User: The target is eukaryotic general transcription and DNA repair factor IIH subunit TFB5: MPKAVKGALLQCDPPQMAMVRKIDRETNNAYIIEEIDDHTCLVKENKVEEIKAKVKELMDAAMGVDDEDNDDKDSDLD

The starting design is a 79-residue minibinder: SIELELRWFNAKGKTYAVIIINPDELEENGNIVTYEAFLAPPVKSEDDLKSVIRQVMEEYGELSDAGKELLKTVRYQPN

In silico complex, binder last:
């Protein structure tokens, strides 16, 4: 009898899921064991922290985390 | 101290049964939530599903009363 596959069930919004899938394709399936739906996939247990970090990087870039830039006196507060 | 929860997912004509371990001990990072979990192989009956649940239980060697109750009450309800 085939056995259940252990992993980490990752749930997120569809934009983040698209990022997860893109990273996985670009790394030759290094992270995803099974794509389940638009909010859900199973990832390799030992890769969960890596994929979460990579998605955070993409999300930070997409959301314009500009407080790390040296503004040329056109500063936004906050 | 091990709790099990069965969740079903249906997408594009495929059905997935996932057994989540200790669902109250999820990990959050922003909008990303992760659980320790097992993806069942394709199952077509309640007996197959129970076999999968038992296989998962054996990985831990110990079960809570809630996990044992799941095994007794689980239904094959892929939708």

Where do they meet?

Model: All structures and binding outcomes here are computed predictions, not experimental measurements. The binder's fourth strand pairs with the backbone of target Val5, Gly7, Leu9 and Gln11. From that strand, Ile32 rests against target Leu10, Lys52 and Val55, and Leu39 against target Glu34 and Leu42. On the binder's first two strands, Phe9 and Tyr16 cover a patch around target Ile36. This design is the initial incumbent, which a mutant replaces only by ranking higher.

User: What does Phe9Arg + Val33Thr do to the binder?

Model: It ranks lower. Phe9 lies against target Leu9, Ile36 and Thr40, whereas arginine keeps only Ile36. Binder Thr33 preserves the backbone hydrogen bond to target Gln11, so the likelier cost is putting a charge on a mostly nonpolar patch.

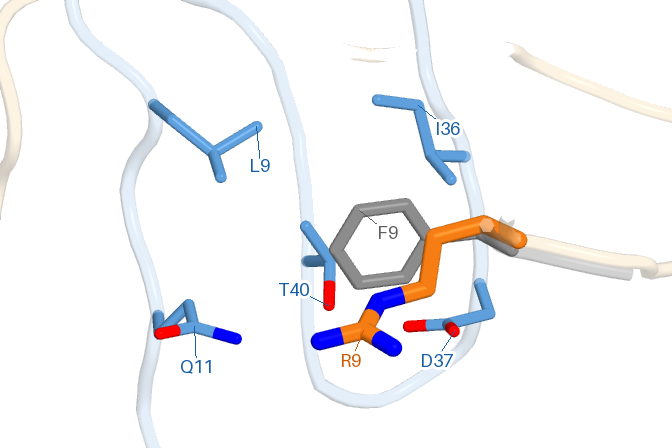
Phe9Arg, with the old side chain gray, the new one orange, and target residues including Leu9, Ile36 and Thr40 blue. Throughout, dashed lines are the polar contacts of just the one model drawn; the description keeps to bonds found in a majority of the models.

User: And Tyr35Trp + Gln55Asp?

Model: The pair is predicted to be tolerated, with no clear gain, so the incumbent stays. On the pairing strand, tryptophan retains target Leu9 and adds Gln11. In the binder's first helix, aspartate turns a contact with target Lys3 into a salt bridge. Added interactions need not improve a design.

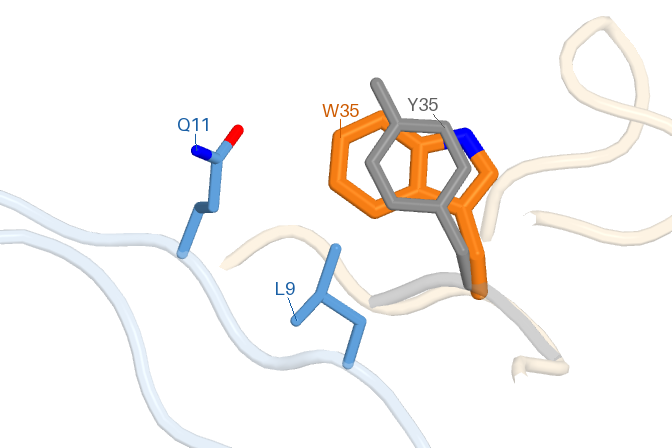
Tyr35Trp beside target Leu9 and Gln11.

User: How does Ile32Val + Leu39His fare?

Model: It comes out far behind in the prediction. Valine keeps isoleucine's partners and adds target Cys12. Histidine holds the backbone bond to target Val5 and the contact with Leu42, but loses Glu34. A polar ring may suit this spot poorly, though neither substitution is tested alone.

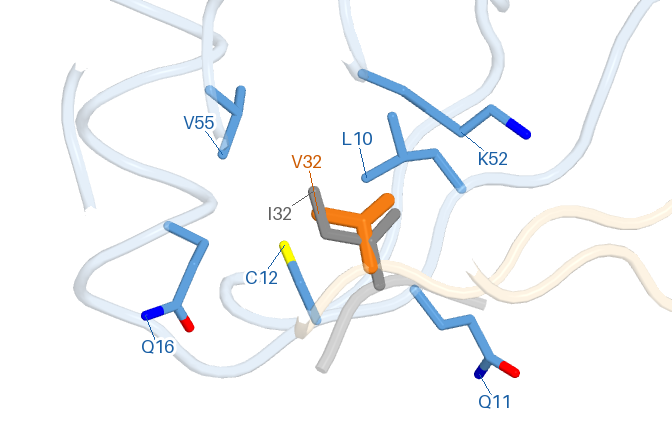
Ile32Val among target Leu10, Cys12, Lys52 and Val55.

User: What about Ile32Met + Gln55Asn?

Model: Computed binding is about level, and neither substitution is kept. Methionine covers target Leu10, Lys52 and Val55 and also reaches Cys12, suggesting that a flexible nonpolar chain can stand in for isoleucine. Binder Asn55 lets go of target Lys3 without evident cost.

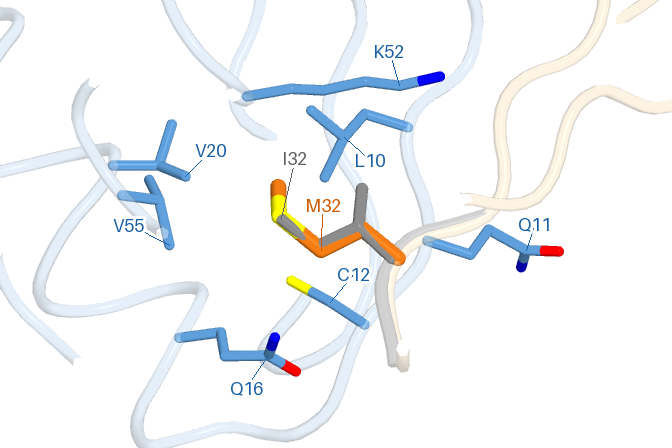
Ile32Met with target Leu10, Cys12, Lys52 and Val55.

User: What happens with Ala11Leu + Tyr16Phe + Glu27Gln + Tyr35Gln?

Model: Computed binding goes down. Binder Leu11 gains target Ile36, but Phe16, lacking the hydroxyl, loses the hydrogen bond to the backbone of target Glu35 and most of its packing. Binder Gln27 gives up the salt bridge to target Lys52, and Gln35 keeps only its backbone bond to target Leu9. Any of these losses could contribute.

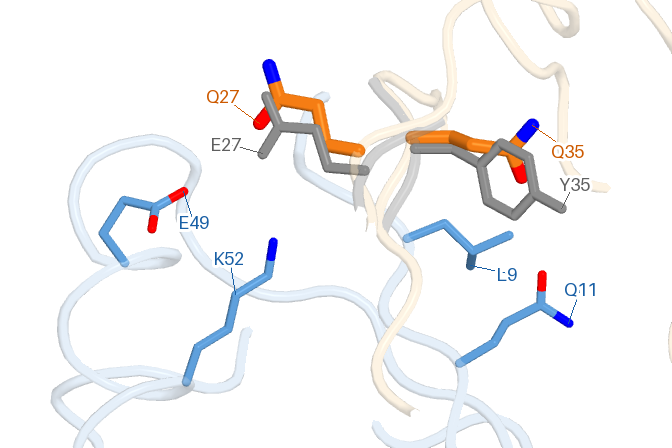
Tyr35Gln and Glu27Gln with target Leu9, Gln11, Glu49 and Lys52.

User: And Lys14Gly + Val18Tyr + Glu27Val + Glu36Ser?

Model: This mutant ranks lower. Binder positions 14, 27 and 36 lose their salt bridges to target Glu34, Lys52 and Lys6, respectively. On the binder's second strand, Tyr18 reaches target Ile36, but neighbouring Tyr16 and Ile20 lose contacts. Both missing charge pairs and crowding are plausible causes.

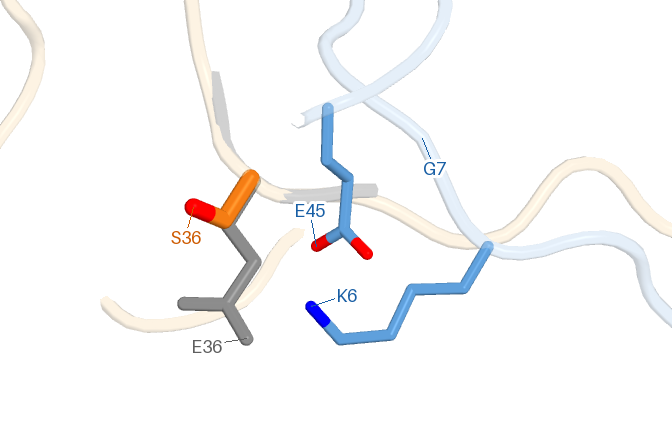
Glu36Ser near target Lys6, Gly7 and Glu45.

User: What comes of Ala11Lys + Tyr16Met + Ile32Asp + Tyr60Asp?

Model: The set is predicted to be severely damaging. Binder Asp32 leaves target Leu10, Lys52 and Val55, probably because a carboxylate is costly to bury. Binder Met16 loses the tyrosine's contacts, and Asp60 loses a faint touch on target Lys6. A new salt bridge from binder Lys11 to target Glu34 does not compensate.

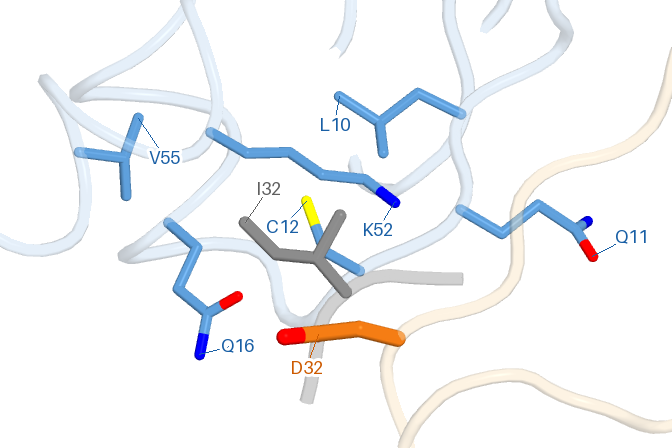
Ile32Asp with target Leu10, Gln16, Lys52 and Val55.

User: How about Phe9Thr + Asn29Lys + Ile32Val + Glu36Lys?

Model: It comes out behind in the prediction. Binder Thr9 hydrogen-bonds to target Asp37 but no longer covers Leu9 or Thr40. Reversing the charge at binder position 36 removes the salt bridge to target Lys6, and binder Tyr16 also disengages. These losses seem to outweigh the wider contacts of binder Lys29 and Val32.

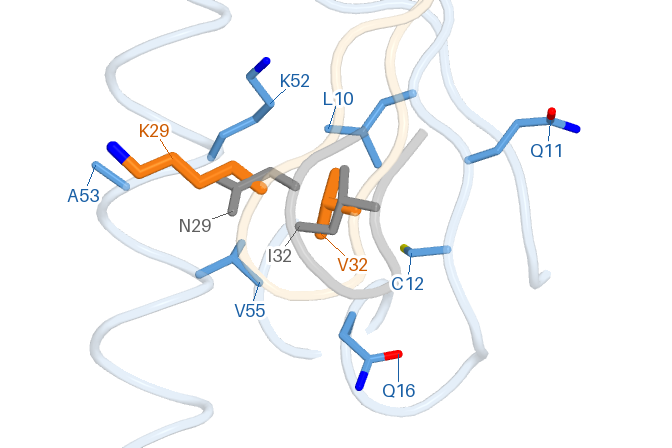
Ile32Val and Asn29Lys near target Leu10, Lys52 and Val55.

User: What does Phe9Ser + Ala37Lys do?

Model: Computed binding goes down sharply. Serine bonds to the backbone of target Ile36 but leaves Leu9 and Thr40 uncovered. Binder Lys37 loses alanine's backbone bond to target Gly7, suggesting that a long, charged chain disturbs the middle of the strand pairing.

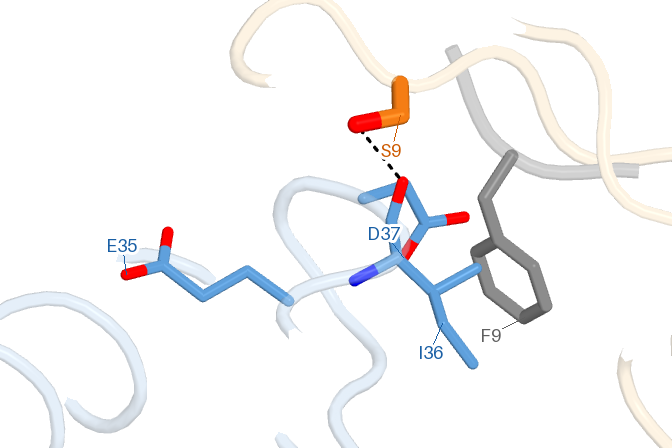
Phe9Ser, with the old binder laid onto the new pose, beside target Glu35, Ile36 and Asp37.

User: And Arg7Gln + Ile32Val + Phe38Pro + Ala40Tyr?

Model: It ranks much lower. Binder Phe38 lies against target Ala4 and Lys6, while proline only skims that stretch and, lacking a backbone NH, may distort the strand. Binder Val32 here loses target Lys52 and Val55. Binder positions 7 and 40 make little contact before or after.

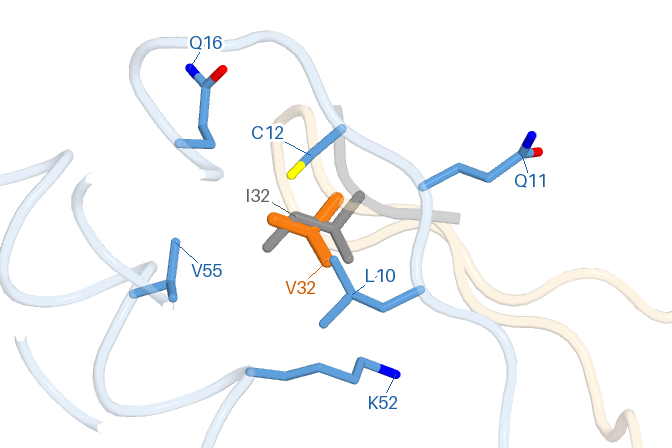
Ile32Val shown with target Leu10, Gln16, Lys52 and Val55.

User: Where does Leu39Val + Gln55Arg land?

Model: Behind the incumbent in the prediction. Valine keeps the backbone bond to target Val5 and the contact with Leu42, trading Glu34 for Ile36. Arginine loses target Lys3. Since asparagine loses that contact in a tolerated mutant, the shorter valine or repulsion between arginine and lysine is a likelier explanation.

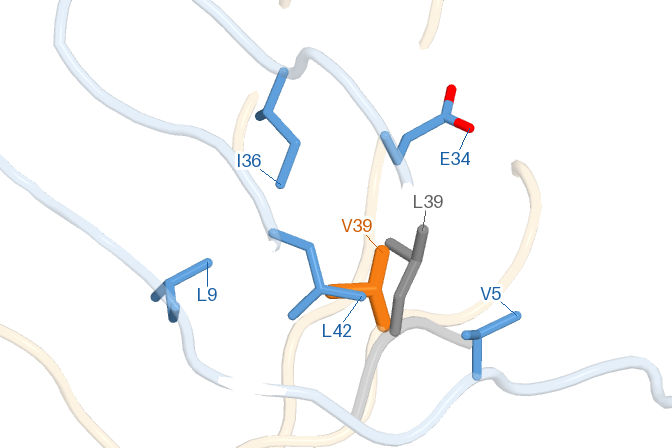
Leu39Val among target Val5, Glu34, Ile36 and Leu42.

User: What about Phe9Asn + Ala37Lys + Leu39Phe + Ala40Phe?

Model: This combination is predicted to be highly damaging. It replaces the ring covering target Leu9 and alters the strand that pairs with target Val5 and Gly7. The binder cannot be placed reliably, so there are no new contacts to interpret.

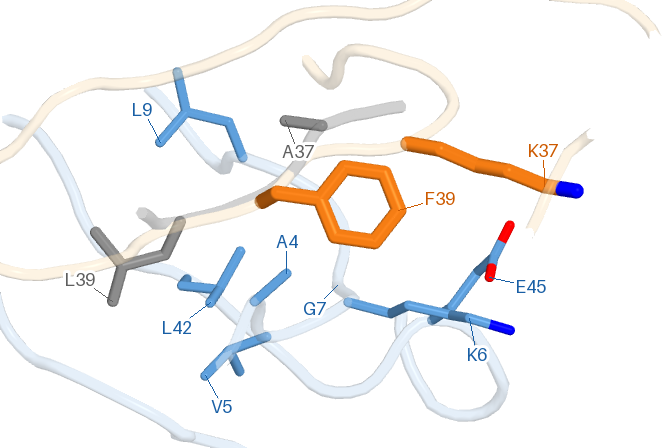
Leu39Phe and Ala37Lys with target Val5, Gly7 and Leu42.

User: And Tyr16Lys + Asn31Asp + Phe38Tyr + Ala40Asp?

Model: Computed binding falls steeply. Binder Lys16 forms a salt bridge with target Glu34 but gives up Ile36 and the backbone bond to Glu35. Binder Tyr38 keeps phenylalanine's partners, Asp31 settles against target Gln16, and Asp40 stays peripheral. Losing the ring at position 16 is a plausible, unisolated cause.

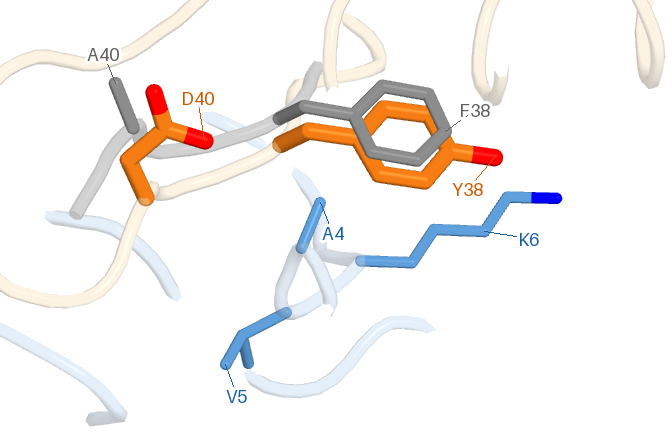
Phe38Tyr and Ala40Asp beside target Ala4, Val5 and Lys6.

User: How does Asn31Gly + Val33Thr + Pro42Gly + Asp48Glu fare?

Model: It comes out ahead in the prediction and becomes the incumbent. In the binder's first helix, the longer Glu48 reaches target Pro2, where aspartate only grazes Met1. Binder Thr33 keeps the backbone bond to target Gln11, and the new loop glycines make little or no contact.

Elsewhere, binder Gly30 gains a hydrogen bond to target Gln16, binder Lys12 bonds to the backbone of target Glu35 in place of binder Tyr16, and binder Leu39 adds target Ile36. Binder Ala11 and Ile20 lose contacts. The glycines may let the interface resettle, but no single substitution can take the credit.

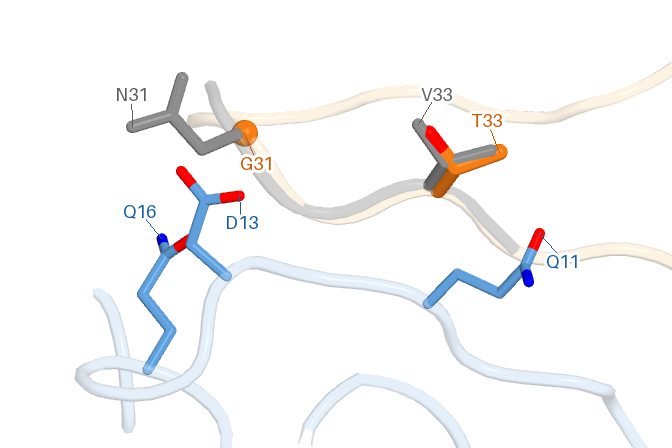
Val33Thr and Asn31Gly near target Gln11, Asp13 and Gln16.

User: What does Thr34Ser + Ala40Gln do on that background?

Model: It ranks lower. Binder Thr34 nestles against target Leu10, Val48 and Lys52, while serine keeps only its hydrogen bond to Lys52, so threonine's methyl group probably matters. Binder Gln40 gains a bond to the backbone of target Ala4, but binder Glu27 loses its salt bridge.

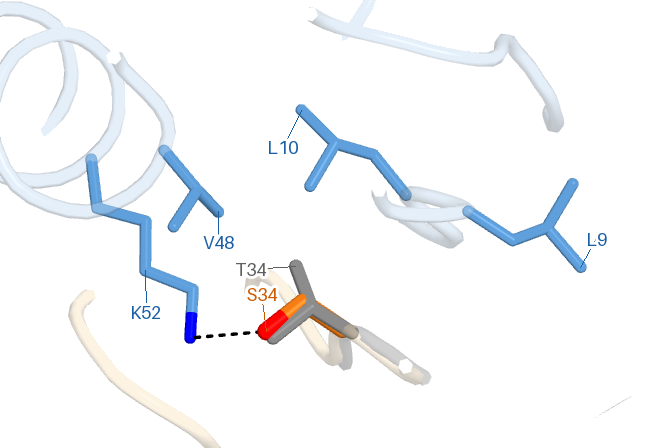
Thr34Ser with target Leu10, Val48 and Lys52.

User: And Glu59Met + Glu69Lys?

Model: The pair is predicted to be advantageous, and both substitutions join the incumbent. Neither glutamate has a lasting target contact. From the binder's first helix, Met59 now meets target Ala4, which binder Phe38 relinquishes, while Lys69 in the second helix stays clear of the target. The nonpolar contact may help, though the shift in charge could also suit this acidic target.

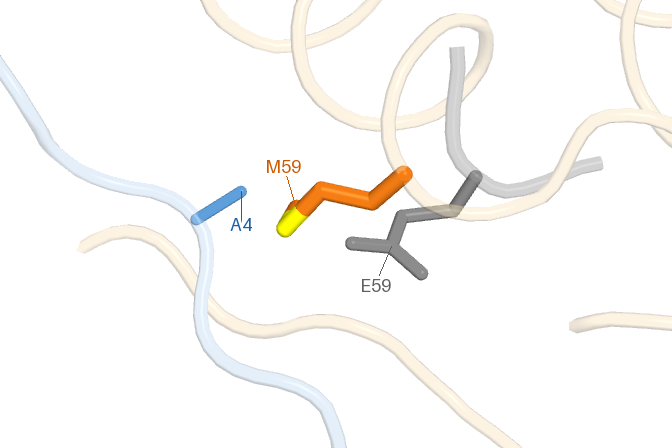
Glu59Met beside target Ala4.

User: What about Ile32Trp + Tyr35Gln + Phe38Ile + Glu48Val?

Model: It ranks far lower, leaving the incumbent in place. Tryptophan keeps isoleucine's partners and adds target Cys12, Gln16 and Val20. Binder Ile38 and Val48 retain target Lys6 and Pro2, respectively. However, binder Gln35 loses side-chain contact with target Leu9, and binder Lys12 and Glu27 lose salt bridges. The bulky tryptophan may shift the fit, but the contacts do not single out a cause.

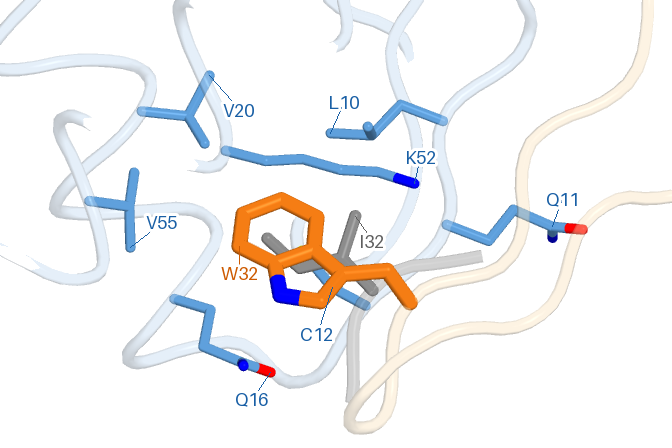
Ile32Trp among target Leu10, Cys12, Gln16, Val20, Lys52 and Val55.

User: Which design is best overall?

Model: The one carrying Asn31Gly + Val33Thr + Pro42Gly + Asp48Glu + Glu59Met + Glu69Lys, which ranks far higher than the start and has a confidently predicted interface.

Its sequence is: SIELELRWFNAKGKTYAVIIINPDELEENGGITTYEAFLAPGVKSEDELKSVIRQVMEMYGELSDAGKKLLKTVRYQPN

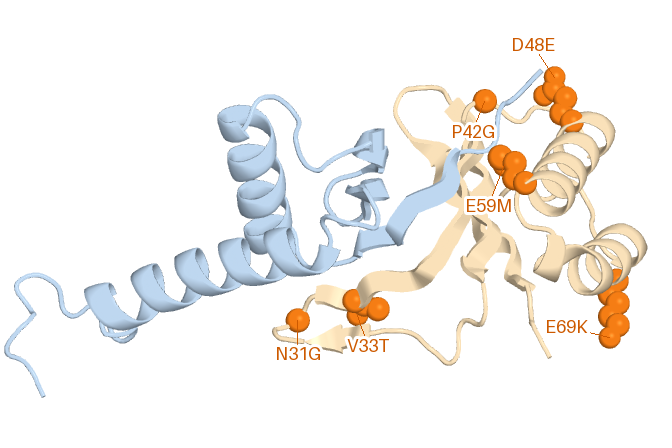
The final complex, with the target pale blue, the binder pale orange and side chains that differ from the start as orange spheres.

User: What does this target want from a binder?

Model: The predictions favor an intact binder strand from position 33 to 39, paired with target Val5 through Gln11, with a small residue at 37. Since every mutant combines substitutions, the preferences at individual positions are inferences.

Nonpolar side chains flank that pairing. Binder position 32 suits isoleucine or methionine against target Leu10 and Val55, supported by binder Thr34. Aromatic rings at binder positions 9, 16 and 35, with leucine at 39, cover the surface formed by target Leu9, Ile36 and Leu42.

Around the edge, the favored design pairs binder Lys12, Glu27 and Glu36 with target Glu34, Lys52 and Lys6, respectively. It has loop glycines at 31 and 42, and its Glu48 and Met59 reach target Pro2 and Ala4.

The predictions disfavor mutants with polar residues at binder position 9, aspartate or tryptophan at 32, lysine at 37 or proline at 38, and those that give up the aromatic cover or edge salt bridges, even when new contacts appear elsewhere.